Engineer: The surface to cover here is mostly helical, with a few loops, on the prophage maintenance system killer protein from Pseudomonadota. The binder is a nanobody.
Target sequence: MIDDELVALIHQTVLADEAGLKGRADMARLDGALSRIANWRQYENLEDIYEIAALYAQAIAKAHAFPDGNKRTALLTMLTYLDLQGISIAADQGLDDLIVSLAAGETDFKQLAETLRRLDKE
Starting nanobody sequence: QVQLVESGGGLVQAGGSLRLSCAASGYTSSIAIMGWFRQAPGKEREGVAAMLLRSGKILYADSVKGRFTISRDKGKNTVYLQMDSLKPEDTATYYCAAYEWLGFDNSVWHWGQGTQVTVSS

Here is the predicted structure of the unmutated complex.
């Protein structure tokens, strides 16, 4: 699905500072997070597009693969997955707060998926 | 087979402009993203700009926002990178890249051979 090169590109788009000053992505942590997504999808037989998108957000927000911008990278990766599936959701729908709650363990990816489904046009 | 050919690199003074082109052949409908990466000597390759071809959504690295513009022609087989207000820090080999979405967990990046951009102070 979405690979580490694409996630790293997305991370480059969310940095406010020069990438060199904030350090580099921990590619091993990123690859580990993406592998956990693939395993979860397989073992849970996950086919729902909104749940898969939210799982990307959960995995990346918790992976600490980047020195900064992990939550915003998680948000944009989730929205990019939906875009690749033909679904457009605007980033300014208050999703930042949901990513924070998700990263803190206060909600899970299935709760986020329900919100995404509701925000998708109808 | 997807093949990508870059052109437009060269030597330019700081503050100047260059326009890079990437012609794609063997293009298929499974190509979902086209974009530009760069690599300076001794540094890791980094993303510069990308376009999601289905939606037209564009992503820019923060370091180039406002200075670089990605676009494509109506044939959708050529993408461009207009680089304005160039800085010595933009000196790198610039690679065109295409992200092929093969479904499920399968994806492949296709890479061009690269074109050199050198910005003198």
């Amino acid at each position: 699905m979405i690979d580490d090169e694409l996630v790293a590109l997305i991370h480059q788009t969310v940095l406010a500072d020069e990438a060199g000053l904030k350090g580099r992505a921990d590619m091993a942590r990123l690859d580990g997070a993406l592998s956990r997504i693939a395993n979860w999808r397989q073992y849970e037989n996950l086919e729902d597009i909104y749940e898969i998108a939210a799982l990307y957000a959960q995995a990346i927000a918790k992976a600490h693969a980047f020195p900064d911008g992990n939550k915003r990278t998680a948000l944009l990766t989730m929205l990019t997955y939906l875009d690749l599936q033909g679904i457009s959701i605007a980033a300014d729908q208050g999703l930042d707060d949901l990513i924070v709650s998700l990263a803190a363990g206060e909600t899970d990816f299935k709760q986020l998926a329900e919100t995404l489904r509701r925000l998708d046009k109808e | 087979q997807v093949q990508l050919v870059e052109s437009g690199g060269g030597l330019v003074q700081a503050g100047g402009s260059l326009r890079l082109s990437c012609a794609a052949s063997g293009y298929t409908s499974s190509i979902a993203i086209m974009g530009w990466f760069r690599q300076a000597p001794g540094k890791e390759r980094e993303g510069v700009a990308a376009m999601l071809l289905r939606s037209g959504k564009i992503l820019y690295a923060d370091s180039v926002k406002g200075r670089f513009t990605i676009s494509r022609d109506k044939g959708k087989n050529t993408v461009y990178l207009q680089m304005d207000s160039l800085k010595p820090e933009d000196t790198a080999t610039y690679y065109c890249a295409a992200y092929e979405w093969l479904g499920f967990d399968n994806s492949v990046w296709h890479w061009g051979q690269g074109t050199q951009v050198t910005v003198s102070s």
Each chain is numbered straight through from its first residue. What does the nanobody meet on that surface?

Analyst: A greasy patch ringed by charge. The target's M1, L6, L9, Y81 and L84 supply the grease, D3, E5 and D83 the negative charge, and R41 a positive one. From the binder, I33 in CDR1 and Y99 in CDR3 rest on L6, while W101 in CDR3 covers M1, Y81 and L84. In CDR2, L52 and S55 both meet D83. In CDR3, D105 forms a salt bridge with R41, and W109 reaches D3, E5 and L6. Structures and verdicts alike are computed; no measured affinity stands behind them.

Engineer: The first step changes two CDR3 positions, E100D/F104I. Is binding to the target predicted to be enhanced?

Analyst: No, it is predicted to be essentially unaltered, so the parent sequence stays as it is. Position 100 has no lasting contact with the target as either acid. At 104, the backbone hydrogen bond with the target's M1 survives, and isoleucine adds a contact with R41 and a backbone hydrogen bond to it. One greasy side chain probably stands in for another here.

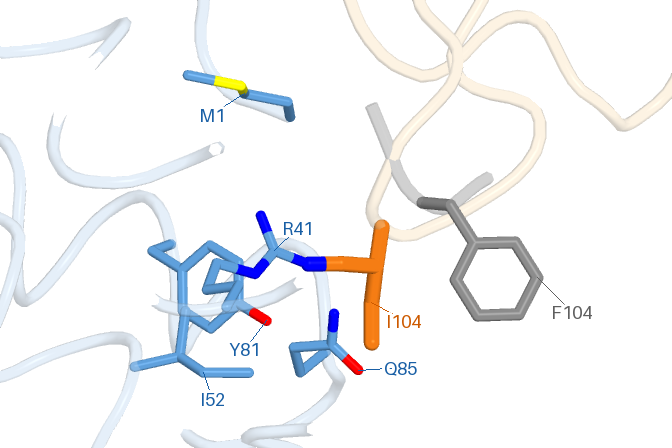
F104I in close-up, with the old side chain in gray, the new one in orange and the target's M1, R41, I52, Y81 and Q85 in blue. The close-ups each come from a single predicted structure, whose polar contacts are dashed; only those that persist from model to model count as bonds in the text.

Engineer: Next is N106Y, also in CDR3. What does it do to the binder's predicted affinity for the target?

Analyst: It raises it, and N106Y enters the parent sequence. The contacts at 106 don't say why: N106 only grazes the target's M1, and Y106 makes no lasting contact at all. The differences lie nearby. W101 gains a hydrogen bond to the target's Q85, and F104 now rests on M1 and I37. Whether those shifts cause the gain is uncertain.

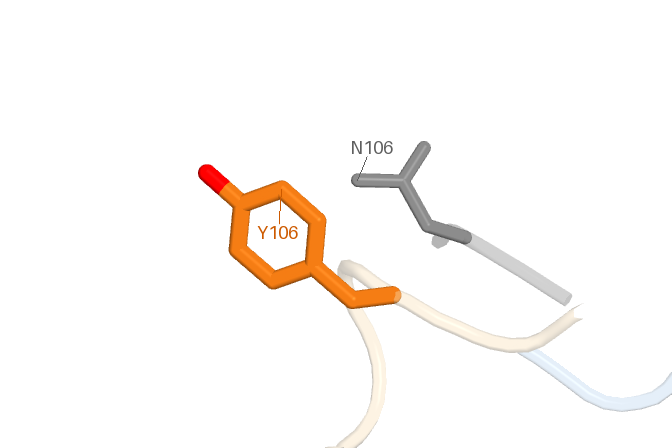
N106Y in close-up, with no target residue near enough to be drawn.

Engineer: With Y99S, another CDR3 change, is the binder expected to attach to the target better than before?

Analyst: No, it is expected to attach less well, and the parent sequence is kept. Y99 hydrogen-bonds to the backbone of the target's M1 and lies against L6; S99 does neither. Serine is probably too small to fill the space. I33 also loses L6, and F104 its backbone bond with M1. New hydrogen bonds from Y60 to the target's T13 don't make up for this in the prediction.

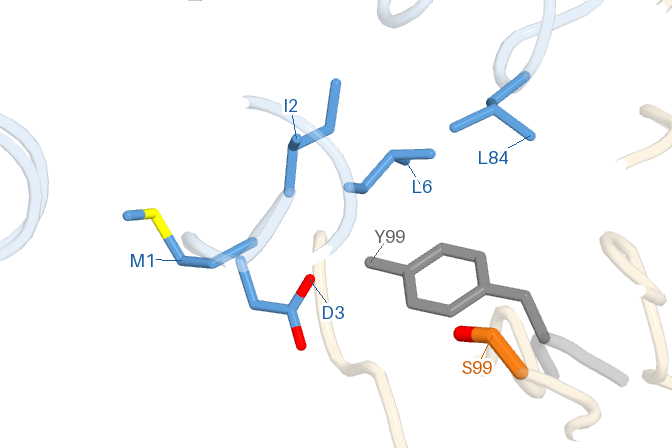
Y99S in close-up, with the target's M1, I2, D3, L6 and L84.

Engineer: The next step moves to CDR2, with S55D. Is predicted binding enhanced?

Analyst: No, it is strongly diminished, and the change is not carried forward. S55 hydrogen-bonds to the target's D83. D55 has no lasting contact, and the whole binder is modelled in a different pose. The likely reason is charge: an aspartate placed near the target's own aspartate should be repelled.

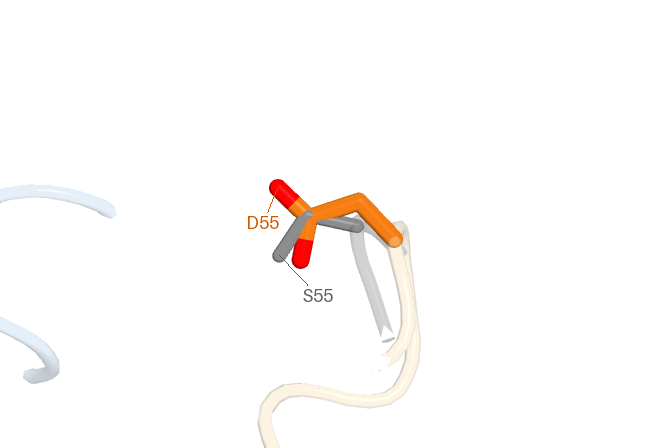
S55D in close-up, the old binder laid onto the new pose, with no target residue near enough to be drawn.

Engineer: What does I33F, in CDR1, do to predicted affinity?

Analyst: It lowers it by a wide margin, so I33 stays. In the parent sequence I33 nestles against the target's L6 and L84. With F33, the model can't settle on a reliable placement, so there are no new contacts to read. Phenylalanine is greasy too, which suggests that its extra bulk is the problem.

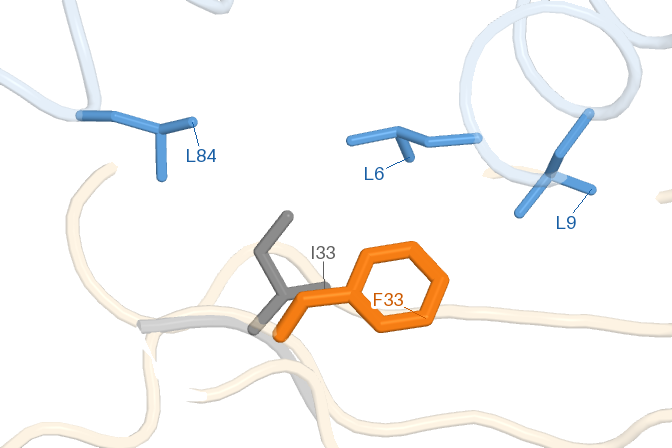
I33F in close-up, with the target's L6, L9 and L84.

Engineer: Two CDR2 changes come together next, L52M/L59S. Is the binder expected to attach better?

Analyst: No, less well, and the parent sequence stands. M52 actually touches more of the target than L52 does, adding T80 and L84 to D83. S59 still reaches T13, but serine is smaller and more polar than leucine, which may weaken the greasy contact. D62 also loses a backbone hydrogen bond with the target's Q12. Nothing here separates the two changes, so neither can be blamed alone.

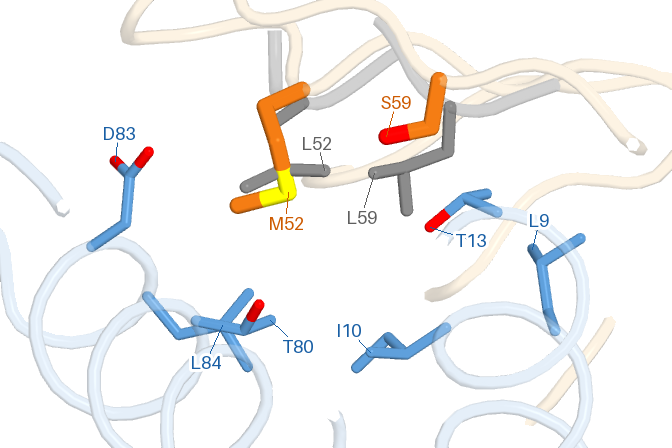
L52M and L59S in close-up, with the target's L9, I10, T13, T80, D83 and L84.

Engineer: Now F104Y/W109Y, both in CDR3. Is binding predicted to be enhanced?

Analyst: No, it is predicted to hold level, so neither change is kept. The contacts shift a good deal. F104 touches several target residues, among them M1, R41 and I52, whereas Y104 rests on E47. Y109 keeps the hydrogen bond to D3 but gives up E5 and L6. Elsewhere, E44 loses its salt bridge with the target's R24, while L59 gains I10. Gains and losses may roughly cancel.

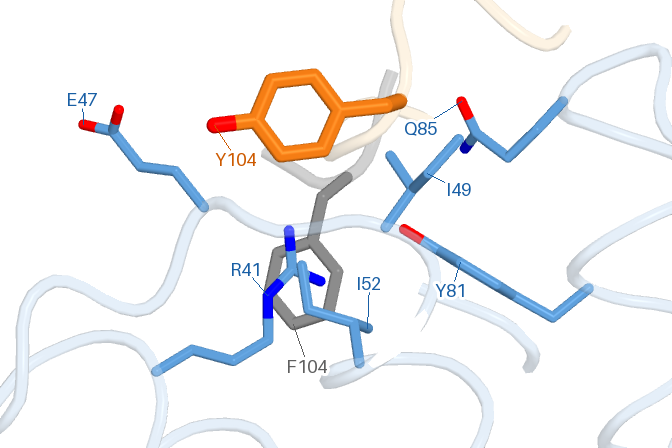
F104Y from the paired change in close-up, the old binder laid onto the new pose, with the target's R41, E47, I49, I52, Y81 and Q85.

Engineer: And F104Y by itself? What does it do to predicted affinity?

Analyst: Nothing meaningful; it holds steady, and the parent sequence keeps F104. Y104 retains the backbone hydrogen bond with the target's M1 but loses the side-chain contacts, and W101 loses its hydrogen bond to Q85. Those losses would suggest a weaker binder, so the contacts don't explain the level result. Position 104 simply looks tolerant.

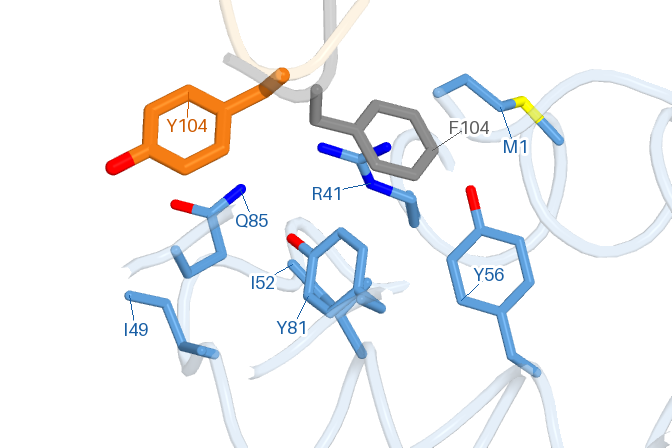
F104Y alone in close-up, with the target's M1, R41, I49, I52, Y56, Y81 and Q85.

Engineer: Back to CDR2 for L52Y/K57A. Is the binder expected to attach to the target better than before?

Analyst: Yes, better, and both changes enter the parent sequence. L52 lies against the target's D83. Y52 keeps that contact, adds T80 and hydrogen-bonds to it, which fits a side chain that is both aromatic and polar. K57 only grazes L76, and A57 touches nothing lastingly. The new contacts point to Y52, but the pair is never split, so the credit remains shared.

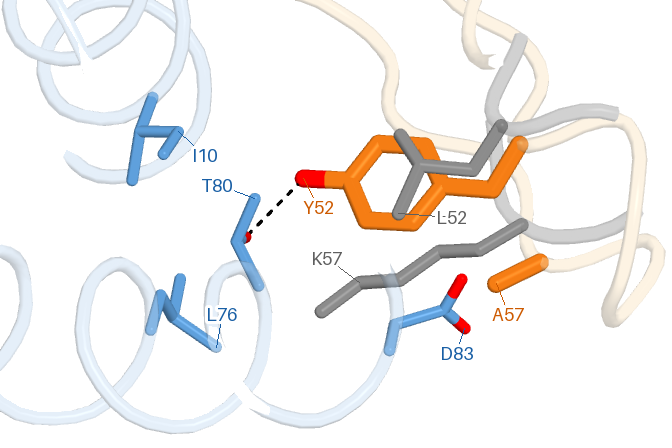
L52Y and K57A in close-up, with the target's I10, L76, T80 and D83.

Engineer: I33 comes up again, this time as I33L. Is binding predicted to be enhanced?

Analyst: No, diminished, and I33 stays. Leucine has the same size and greasiness but branches differently, and it makes only glancing contact with the target's L6 and L9, where I33 sits firmly on L6. Shape seems to matter here as well as bulk. W101 also loses its hydrogen bond to Q85, though the same loss accompanies F104Y without a predicted penalty.

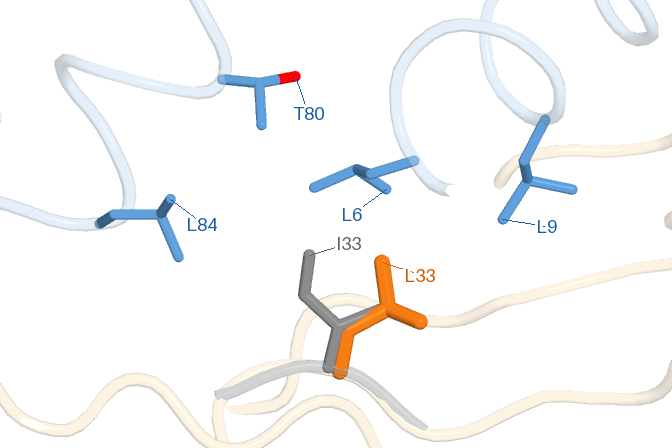
I33L in close-up, with the target's L6, L9, T80 and L84.

Engineer: The next step pairs two CDR3 changes, Y99F/W101V. What happens to predicted affinity?

Analyst: It drops, and the parent sequence is unchanged. F99 still lies on the target's L6 but, lacking a hydroxyl, can't make the hydrogen bond to M1's backbone. W101 spans M1, I2, Y81 and L84 and hydrogen-bonds to Q85; V101 reaches only M1. Valine is probably too small to cover that patch. The two changes can't be told apart, though Y99S shows that position 99 matters in its own right.

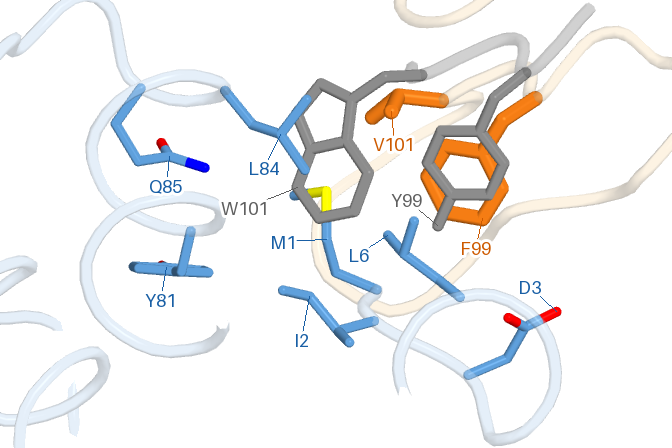
Y99F and W101V in close-up, with the target's M1, I2, D3, L6, Y81, L84 and Q85.

Engineer: W109K, near the end of CDR3, follows. Is the binder expected to attach better?

Analyst: Yes, better, and K109 joins the parent sequence. W109 hydrogen-bonds to the target's D3 and lies against E5 and L6. K109 gives up L6 but forms salt bridges with both D3 and E5. A positive side chain suits two neighboring acids, which probably outweighs the lost greasy contact. R54 also comes to rest on D83, while I33 loses L6.

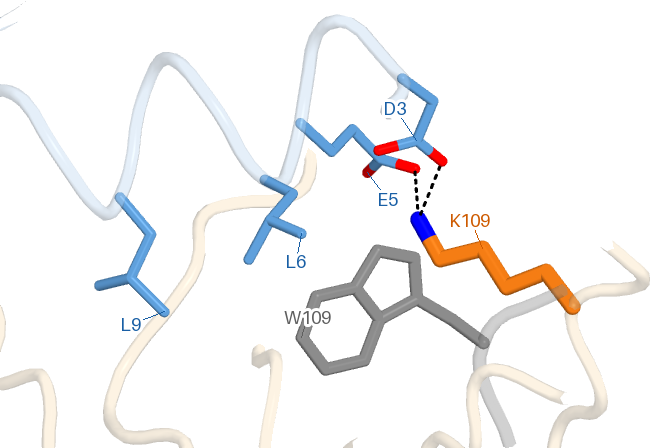
W109K in close-up, with the target's D3, E5, L6 and L9.

Engineer: In CDR2, what does R54P do to predicted affinity?

Analyst: It lowers it severely, so R54 is retained. R54 has a salt bridge with the target's D83, hydrogen bonds to that residue's backbone and to S88, and contact with G86. P54 keeps none of this. Proline has neither the charge nor the reach, which plausibly accounts for the fall.

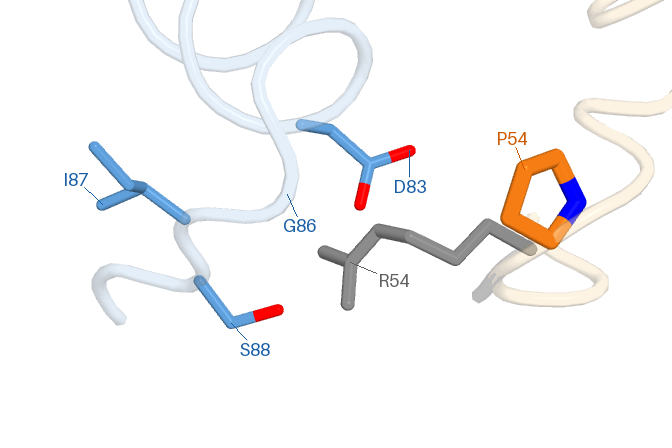
R54P in close-up, with the target's D83, G86, I87 and S88.

Engineer: S107Y is another CDR3 change. Is predicted binding enhanced?

Analyst: No, diminished, and S107 stays. S107 hydrogen-bonds to the backbone of the target's M1. Y107 lies against M1 but loses that bond. The larger ring may also disturb its surroundings: R54 loses contact with D83, F104 its backbone hydrogen bond to Y81, and D105 its contact with Y56.

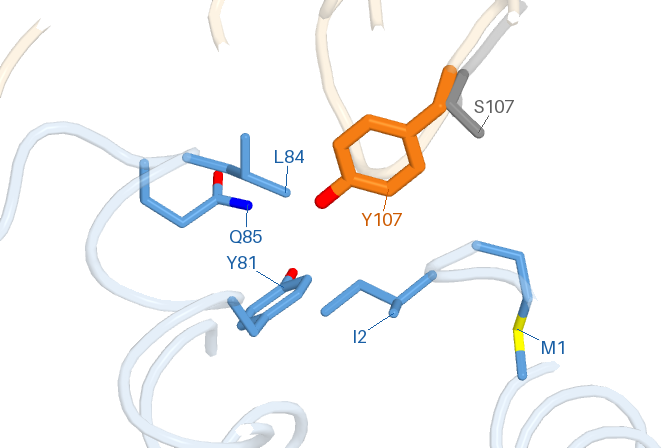
S107Y in close-up, with the target's M1, I2, Y81, L84 and Q85.

Engineer: Y106N/K109W puts the starting residues back at two CDR3 positions. Is the binder expected to attach better than before?

Analyst: No, far less well, and the parent sequence keeps Y106 and K109. N106 grazes the target's M1, much as Y106 does. W109 recovers contact with E5, L6 and L9 but has no salt bridge to D3 or E5, and the pose shifts. Loss of the positive charge probably contributes, in line with the gain from W109K, but the share due to Y106N is unknown.

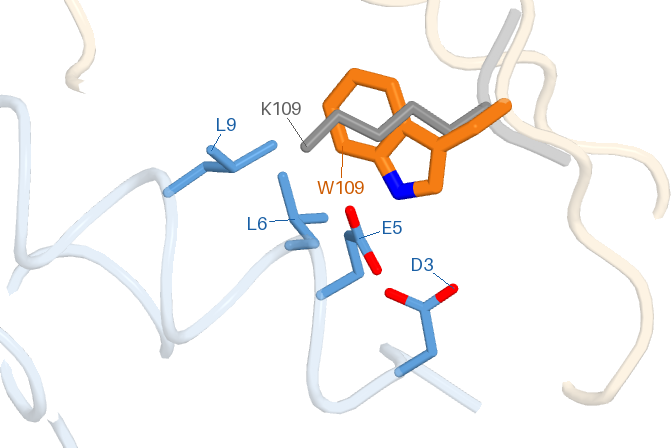
K109W in close-up, the old binder laid onto the new pose, with the target's D3, E5, L6 and L9.

Engineer: S55G/D105Q joins a CDR2 change to one in CDR3. Is binding predicted to be enhanced?

Analyst: No, it is greatly diminished, and neither change is kept. G55 has no side chain to hydrogen-bond to the target's D83. D105 holds R41 through a salt bridge, hydrogen-bonds to Y56 and shares a backbone hydrogen bond with M1; Q105, which is uncharged, only brushes R41. Both losses look costly, but the pair doesn't show which weighs more.

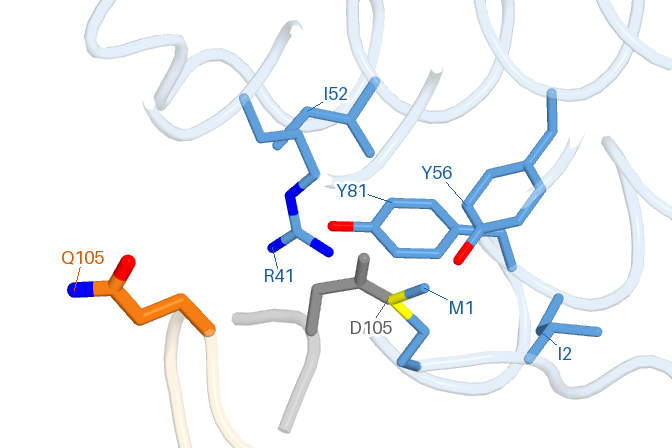
D105Q in close-up, with the target's M1, R41, Y56 and Y81 among the residues drawn.

Engineer: Which sequence stands as the overall best?

Analyst: The parent sequence carrying N106Y, L52Y/K57A and W109K, which is predicted to bind far better than the starting nanobody.
Best sequence: QVQLVESGGGLVQAGGSLRLSCAASGYTSSIAIMGWFRQAPGKEREGVAAMYLRSGAILYADSVKGRFTISRDKGKNTVYLQMDSLKPEDTATYYCAAYEWLGFDYSVKHWGQGTQVTVSS

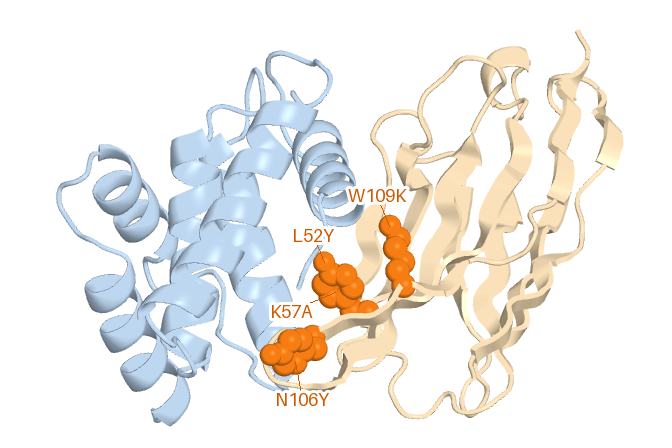
The whole complex, target pale blue and binder pale orange, with the side chains that differ from the start as orange spheres.

Engineer: What does this target want from a binder?

Analyst: The predictions favor matching its charges while keeping the greasy center snugly filled. Opposite the target's D3 and E5, position 109 does best with a positive lysine. Opposite D83, they favor arginine at 54 and the small hydroxyl of serine at 55, where an acid is heavily penalized. An acid at 105 suits R41, though its replacement is tried only alongside S55G.

In the greasy center, I33 should stay isoleucine, since both a bulkier ring and a differently branched side chain are predicted to cost binding. Y99 needs its size and probably its hydroxyl. A broad aromatic at 101 looks valuable, with the caution that W101V is seen only beside Y99F. Tyrosine at 52 looks useful against T80, though it arrives with K57A. S107 should stay small and able to hydrogen-bond to M1.

Position 104 is forgiving, and tyrosine at 106 is favored for reasons the contacts don't reveal. The things to avoid are negative charge beside D83, extra bulk at 33 or 107, and the loss of the charged partners facing D3, E5 and D83.